Scientist: The binder covers a mostly helical surface of the heterocyst frequency control protein PatD, from unclassified Synechococcales, where leucine and phenylalanine side chains lie among arginines.

The target, possibly a single domain of PatD, is: MCKFSLPKNYSQTLQSFEAQLATIAAMLWADSVDQLATQAQTLQQYFQHHIQPLDAEQLPTEQRSRFRSVQTELHRQMRLLQTDLLFLRNAHQADTASQRQQQVGDRLVSLRNYCAVLRQESGEESP

The starting design, a 65-residue minibinder, is: SGMSEATRRAHQEEDARILKYLWEGMQETISEIEKEDSPERLAALQKRLAEYIKLFIQYAIAAAQ

Structure prediction before any mutation:
């Protein structure tokens, strides 16, 4: 009912995006601030060039509206991520920094969940 | 578009909060720039201000649509 019939290249593109999200999550908890900012810029560029142009018209007609809705939410979560990272970068007190770090972590989980919805690997296809 | 009215309103409220926080961050950074004598620190503050302004504009454009 909720599965998308994605072209293979769409799935591969989403997989690459998810891998970058996982890399940023690892950097977040390793407190690698300089590498975090660089990787976040790479993620934003990848999103702009490869995720944003994904076309719902390539899906069966009945799936297009839901695909577009998830795309819209994903785009919004990317904007919020940029803001979350700016707030984290400028947190001067330990309490605030920890709160901002958790917010970024929650945002990354949200982004990964939207990607999972788009890919909808819901079970084994193995024989 | 499949967005509900409730979802649209929630996004508008969130955007307004984010714009307020970005605006406040811009004001704080400007205040820090006015007090800063170190060229290296001043350059870093100016870069931070530019980042706030960029995000503020992006959110303002998105909120207008």
């Amino acid at each position: 009912m909720c599965k998308f019939s994605l072209p293979k290249n769409y799935s591969q593109t989403l997989q690459s995006f998810e891998a970058q999200l996982a890399t940023i999550a690892a950097m977040l908890w390793a407190d690698s601030v300089d590498q975090l900012a660089t990787q976040a810029q790479t993620l934003q560029q990848y999103f702009q060039h490869h995720i944003q142009p994904l076309d719902a018209e390539q899906l069966p007609t009945e799936q297009r509206s839901r695909f577009r809705s998830v795309q819209t939410e994903l785009h919004r979560q990317m904007r919020l991520l940029q803001t979350d990272l700016l707030f984290l970068r400028n947190a001067h007190q330990a309490d605030t920094a920890s709160q901002r770090q958790q917010q970024v972590g929650d945002r990354l989980v949200s982004l990964r969940n939207y990607c999972a919805v788009l890919r909808q690997e819901s079970g084994e296809e193995s024989p | 578009s499949g967005m509900s009215e409730a979802t649209r309103r929630a996004h508008q409220e969130e955007d307004a909060r984010i714009l307020k926080y970005l605006w406040e961050g811009m004001q704080e950074t400007i205040s820090e720039i006015e007090k800063e004598d170190s060229p290296e620190r001043l350059a870093a503050l100016q870069k931070r201000l530019a980042e706030y302004i960029k995000l503020f504009i992006q959110y303002a454009i998105a909120a207008a649509q």

Colleague: Two binder helices meet that surface. All structures and binding changes here are computed, and none is confirmed by measurement. Each candidate is compared with the baseline, the best design so far.

Scientist: On the binder's first helix, Glu14 forms a salt bridge with target Arg76 and rests against Leu80. Would p.Glu14Asp be a step backward?

Colleague: Yes, predicted binding worsens sharply, with no reliable bound arrangement. Aspartate keeps the charge but is a carbon shorter, so reach probably matters here.

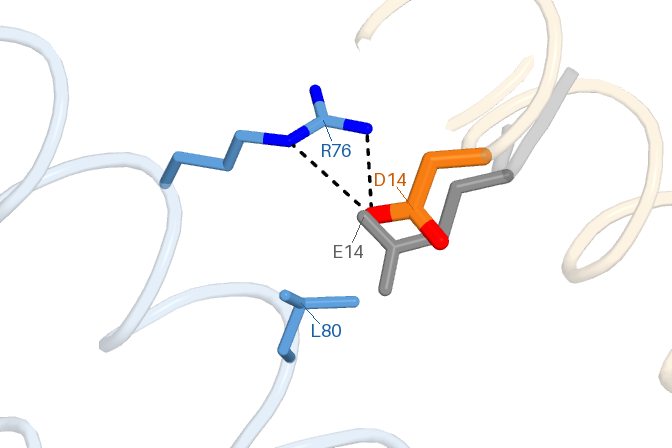
The p.Glu14Asp substitution near Arg76 and Leu80, with the old side chain gray, the new one orange and target residues blue. In every panel, a dashed line is a polar contact in that particular model; the discussion ignores those that don't recur across predictions.

Scientist: Further along that helix, Tyr21 lies against target Phe87. Does p.Tyr21Gly impair binding?

Colleague: No, it improves predicted binding and becomes the baseline. Glycine only grazes Phe87, so its own contacts don't explain the gain. Perhaps losing the bulky ring lets neighboring residues settle more closely.

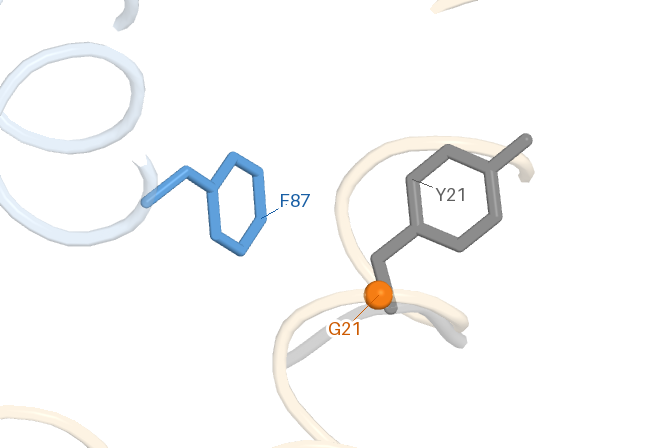
The p.Tyr21Gly substitution beside target Phe87.

Scientist: Binder Asp15 also pairs with target Arg76. Would p.Asp15Ala make a stronger or a weaker candidate?

Colleague: Much weaker, the prediction suggests, with no dependable placement on the target. Alanine cannot form a salt bridge, and Glu14 alone apparently does not suffice at that arginine.

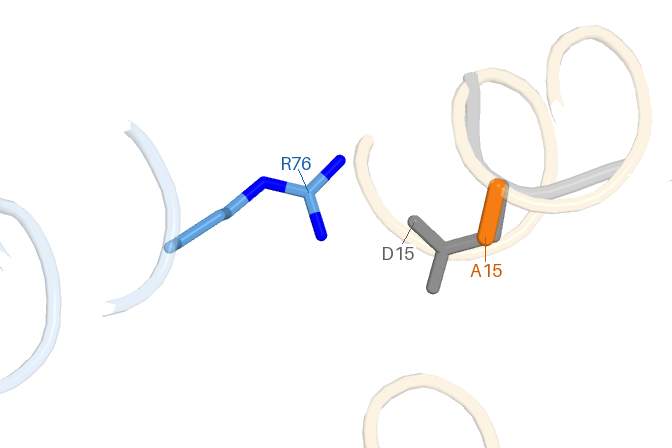
The p.Asp15Ala variant laid onto the earlier design's pose, near target Arg76.

Scientist: Binder Leu22 now nestles against target Thr83 and Phe87. Predicted gain, loss or no change from p.Leu22Ile?

Colleague: Loss. Isoleucine keeps Phe87 but leaves Thr83. On the second helix, binder Tyr52 loses its contact with target Leu86 and its hydrogen bond to Asn90, while binder Leu55 loses target Gln82. Branching nearer the backbone may disturb how the helices sit together.

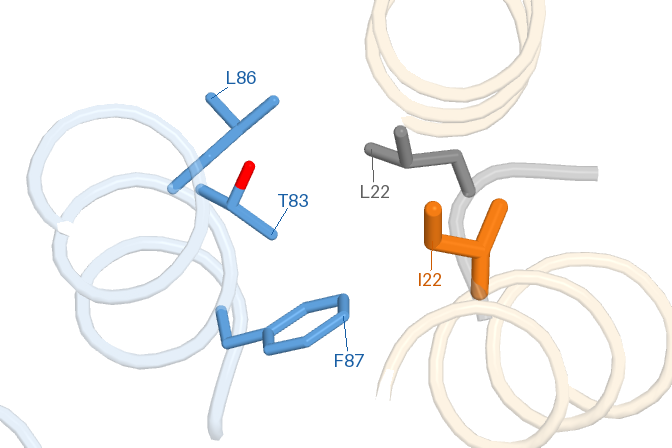
The p.Leu22Ile substitution with target Thr83, Leu86 and Phe87.

Scientist: In the baseline, binder Leu55 touches target Gln82 and Leu86. Is the interaction likely to be reinforced by p.Leu55Lys?

Colleague: No, it is predicted to be severely undermined, and no convincing complex emerges. Lysine probably brings a poorly accommodated charge to a spot suited to hydrophobic packing.

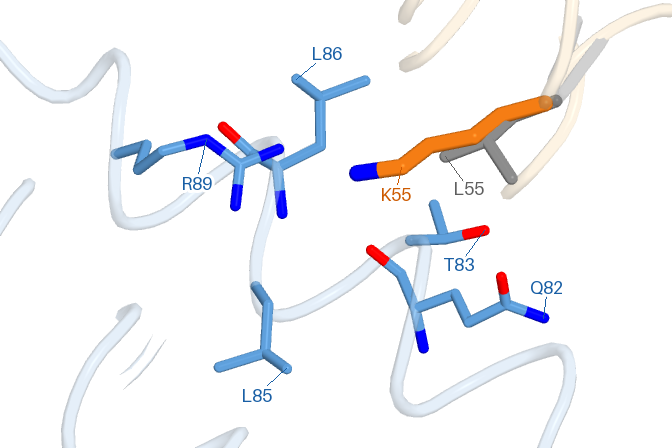
The p.Leu55Lys variant laid onto the earlier design's pose, near target Gln82, Leu86 and Arg89.

Scientist: On the second helix, Glu51 forms a salt bridge with target Arg89, and Ala62 touches target Arg79. Would p.Glu51Trp with p.Ala62Asp bind better or worse than the baseline?

Colleague: Far worse, as modelled, with no trustworthy pose. Trading a salt bridge for a bulky ring is a plausible cause, but the aspartate could contribute too.

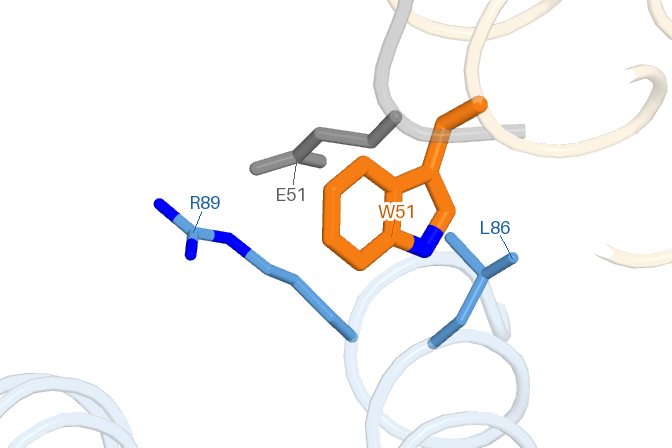
The p.Glu51Trp substitution near target Leu86 and Arg89.

Scientist: Next come p.Asp15Thr, p.Leu22Tyr and p.Ala62Ser. The old residues meet target Arg76, Thr83 and Phe87, and Arg79, respectively. Would this be a step backward?

Colleague: Yes, a long one in the prediction, which cannot place the binder reliably. Threonine removes the charge, as alanine did at position 15, and tyrosine may crowd the leucine's site. Their effects cannot be separated from the serine's.

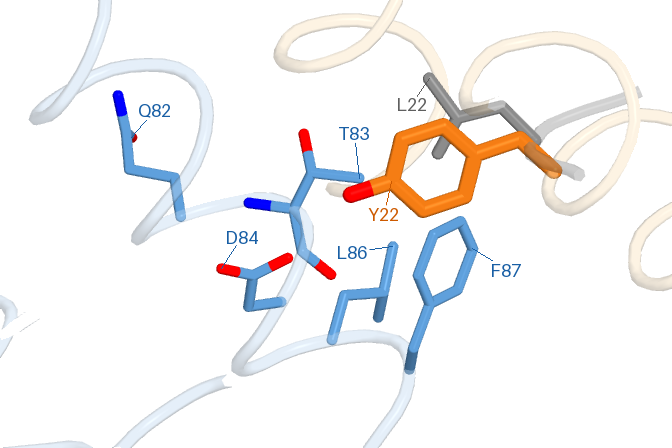
The p.Leu22Tyr variant laid onto the earlier design's pose, near target Thr83, Leu86 and Phe87.

Scientist: Binder Arg48, on the second helix, lies against target Asn90 and hydrogen bonds to it. Does p.Arg48Ala impair binding when combined with p.Asp15Glu, at the Arg76 salt bridge?

Colleague: Yes, predicted binding is badly impaired, and the pose is uncertain. Alanine cannot supply that hydrogen bond, and the longer glutamate may misplace its charge. Either could be responsible.

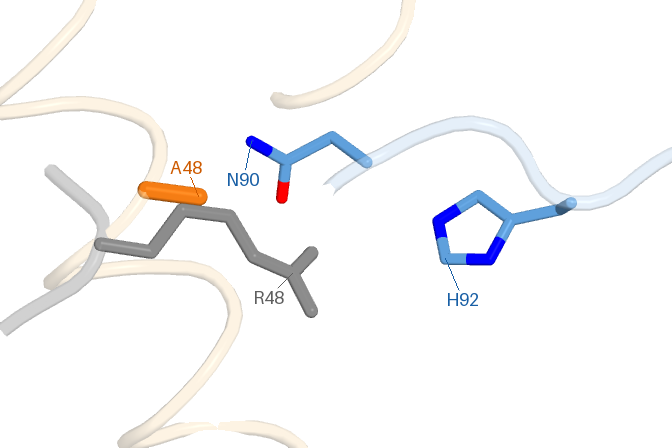
The p.Arg48Ala substitution near target Asn90 and His92.

Scientist: Binder Ile18, on the first helix, contacts target Leu80 and Thr83. Take p.Ile18Lys with p.Arg48Lys and p.Glu51Asp, which alter the partners of target Asn90 and Arg89. Stronger or weaker?

Colleague: Far weaker, it seems from the modelling, which yields no credible complex. Lysine at 18 would bring charge against Leu80, while the other substitutions keep their charges but shorten their reach. None is isolated as the cause.

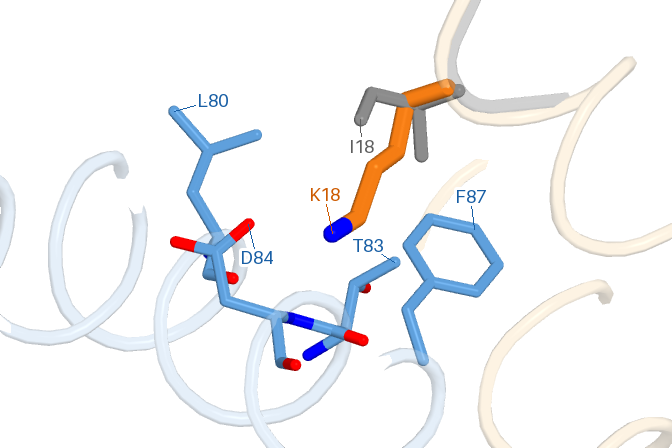
The p.Ile18Lys variant laid onto the earlier design's pose, near target Leu80, Thr83 and Phe87.

Scientist: On the first helix, His11 hydrogen bonds to target Glu73 and meets Arg76 through packing and a backbone hydrogen bond. Gain, loss or no change from p.His11Glu plus p.Leu22Asn, at the Thr83 and Phe87 contact?

Colleague: A large predicted loss, without a reliable pose. Glutamate could repel Glu73, and asparagine is probably a poor replacement for leucine against an aromatic ring.

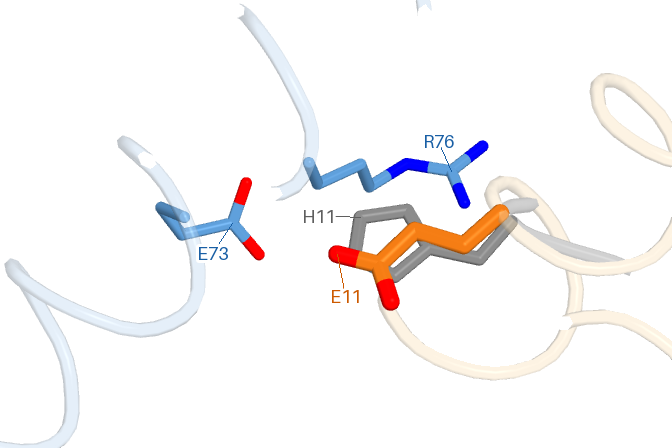
The p.His11Glu variant laid onto the earlier design's pose, near target Glu73 and Arg76.

Scientist: Consider p.Ile18Thr, where isoleucine meets target Leu80 and Thr83, with p.Ala62Gln, where alanine meets target Arg79. Is the interaction likely to be reinforced?

Colleague: Yes, reinforced in the prediction, and both substitutions enter the baseline. Threonine keeps Thr83 but lets go of Leu80, while glutamine stays against Arg79. A smaller residue at 18 or a longer one at 62 may fit better, but the contacts don't settle it.

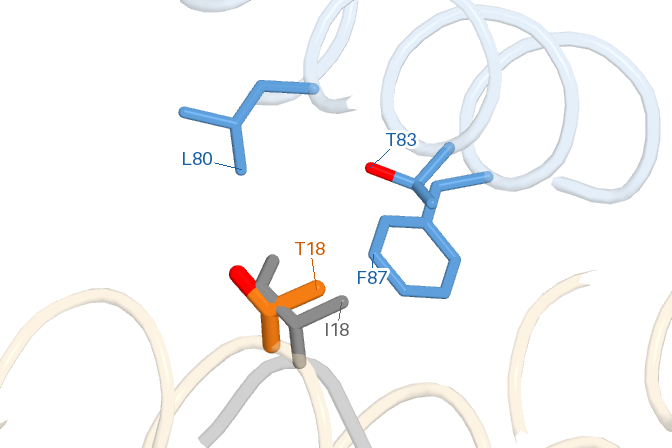
The p.Ile18Thr substitution with target Leu80, Thr83 and Phe87.

Scientist: On the second helix, Tyr59 rests on target Arg79 and Leu80. On the first, Glu28 has no steady target contact. Would p.Glu28Asn with p.Tyr59Asn bind better or worse than the baseline?

Colleague: Much worse by prediction, with no well-defined placement. The ring's packing would be lost, but this pair cannot show whether that is the cause.

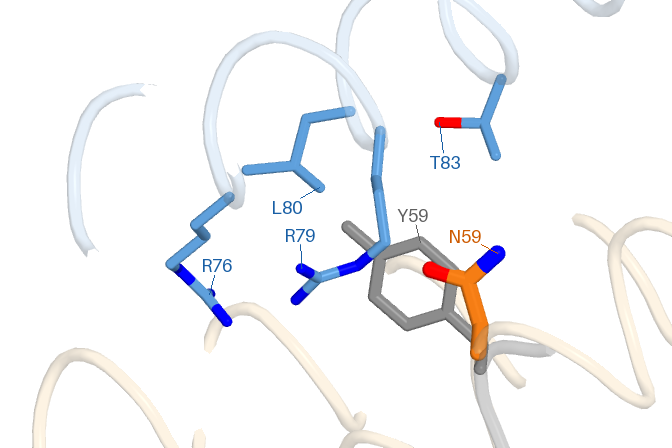
The p.Tyr59Asn variant laid onto the earlier design's pose, near target Arg79, Leu80 and Thr83.

Scientist: Now p.Tyr59Asn comes with p.Ala44Lys and p.Gln58Asp, all on the second helix. Tyr59 meets target Arg79 and Leu80, Ala44 has no lasting contact, and Gln58 brushes target Gln82. A step backward?

Colleague: No, a large predicted step forward, and all three join the baseline. Asn59 lies against Arg79 and hydrogen bonds to it and to Thr83. Asp58 brushes Arg79, Lys44 makes no steady contact, and binder His11 loses its bond to target Glu73. The new hydrogen bonds and the acid near Arg79 may help. Still, Asn59 also appears in the previous candidate, so its value seems to depend on its companions.

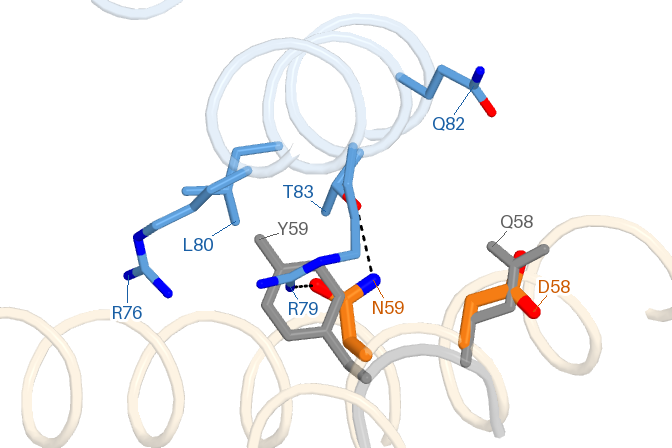
The p.Tyr59Asn and p.Gln58Asp substitutions with target Arg79, Gln82 and Thr83.

Scientist: Binder Glu14 now pairs with target Arg76 and Arg107 and touches Leu80. Leu22 still meets target Thr83 and Phe87, and Glu28 skims target His92. Do p.Glu14Gln, p.Leu22Phe and p.Glu28Asp together impair binding?

Colleague: Yes, heavily in the prediction, leaving no dependable pose. Glutamine has glutamate's length without its charge, and phenylalanine may be too bulky at 22, though the blame cannot be apportioned.

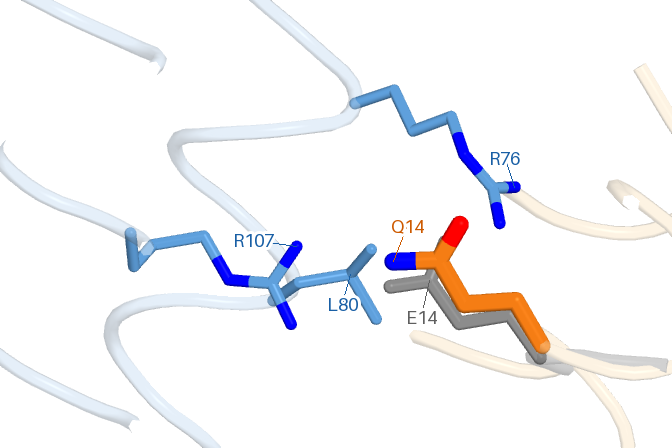
The p.Glu14Gln variant laid onto the earlier design's pose, near target Arg76, Leu80 and Arg107.

Scientist: Binder His11 retains its contacts with target Arg76. Would p.His11Glu make a stronger or a weaker candidate alongside p.Leu22Ile, at the Thr83 and Phe87 contact?

Colleague: Much weaker, as computed. Glu11 keeps the Arg76 contacts but sits close to the like-charged target Glu73. Ile22 touches both Thr83 and Phe87, while binder Glu14 loses target Leu80. Repulsion probably adds to the cost that isoleucine carries alone on an earlier baseline.

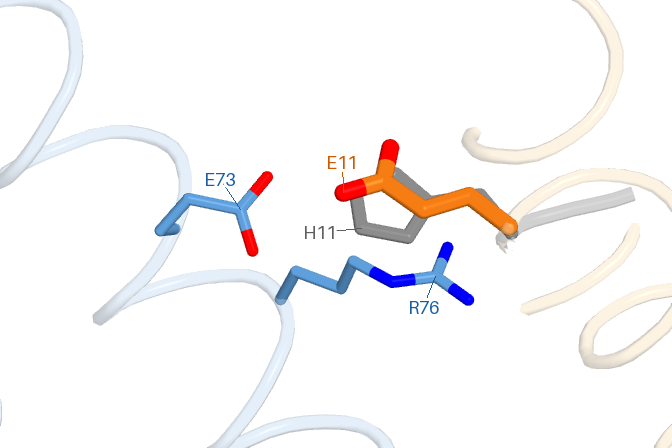
The p.His11Glu substitution beside target Glu73 and Arg76.

Scientist: Binder Gly21 grazes target Phe87, and Glu28 grazes target His92. Gain, loss or no change from p.Gly21Asp with p.Glu28Asn?

Colleague: Essentially no predicted change, so the baseline stays. Asp21 leans on Phe87 and forms a salt bridge with target Arg100, while Asn28 has no stable contact. Binder His11 regains its bond to target Glu73, but binder Tyr52 loses its bond to target Asn90. These shifts may cancel. Asn28 looks tolerable here, which leaves its earlier pairing with Asn59 unexplained.

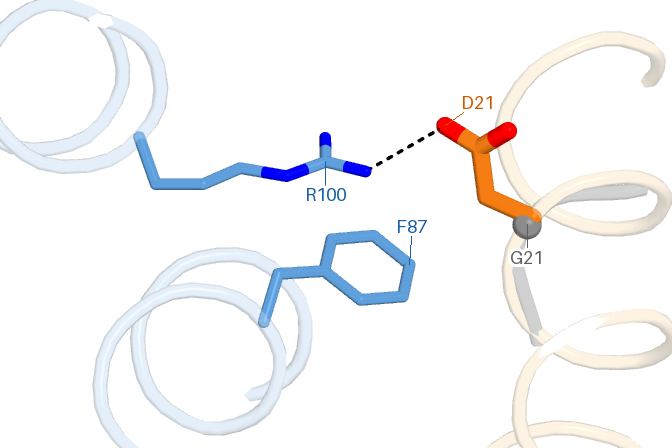
The p.Gly21Asp substitution with target Phe87 and Arg100.

Scientist: Binder Asn59 hydrogen bonds to target Arg79 and Thr83, and Leu22 sits against target Thr83 and Phe87. Is the interaction likely to be reinforced by p.Leu22Gln with p.Asn59Glu?

Colleague: No, the prediction has it greatly undermined, with no convincing bound arrangement. Glutamine makes a hydrophobic contact polar. Glutamate might attract Arg79, but it is longer than asparagine and lacks its hydrogen-bond donor. Either could account for the loss.

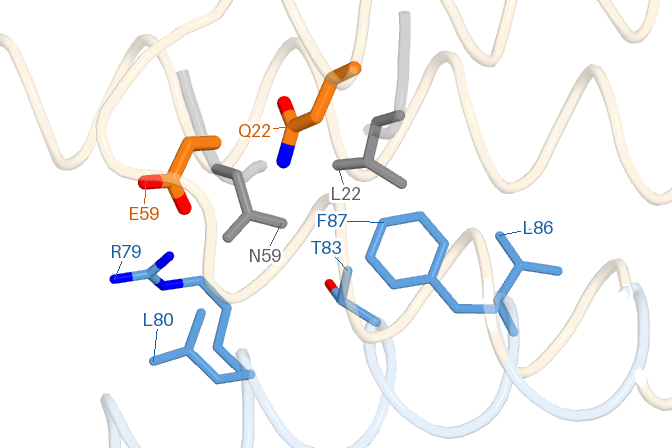
The p.Asn59Glu and p.Leu22Gln variant laid onto the earlier design's pose, near target Arg79, Thr83 and Phe87.

Scientist: Which design is best overall?

Colleague: The one carrying p.Ile18Thr, p.Tyr21Gly, p.Ala44Lys, p.Gln58Asp, p.Tyr59Asn and p.Ala62Gln. It is predicted to bind far better than the start, with a confidently modelled interface.

Its sequence is: SGMSEATRRAHQEEDARTLKGLWEGMQETISEIEKEDSPERLAKLQKRLAEYIKLFIDNAIQAAQ

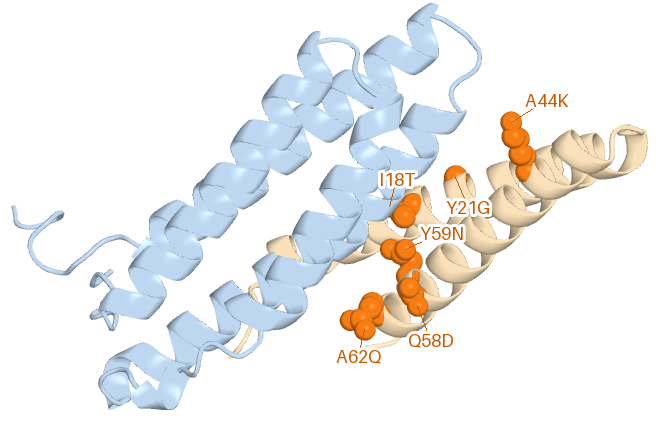
The whole final complex, with the target pale blue, the binder pale orange and side chains that differ from the start as orange spheres.

Scientist: So what does this target want from a binder?

Colleague: The predictions favor acids of the right length facing its arginines. Binder Glu14 pairs with target Arg76 and Arg107, Asp15 with Arg76 and Arg79, and Glu51 with Arg89. The evidence is clearest at 14 and 15, where single substitutions are costly.

Between those charges, they favor binder Leu22, Tyr52 and Leu55 covering the target patch around Thr83, Leu86 and Phe87, with Thr18 against Leu80 and Thr83 in the final model. Every candidate that replaces Leu22 fares worse. Binder Arg48 and Tyr52 supply hydrogen bonds to target Asn90, and Asn59 does so to target Arg79 and Thr83, with Gln62 resting on Arg79, though those last two positions gain only in combination with other substitutions.

The predictions argue against tyrosine at binder position 21, lysine at 55, and shortening the acid at 14 or removing the one at 15. Less certainly, they also discourage an acid at 11, beside target Glu73.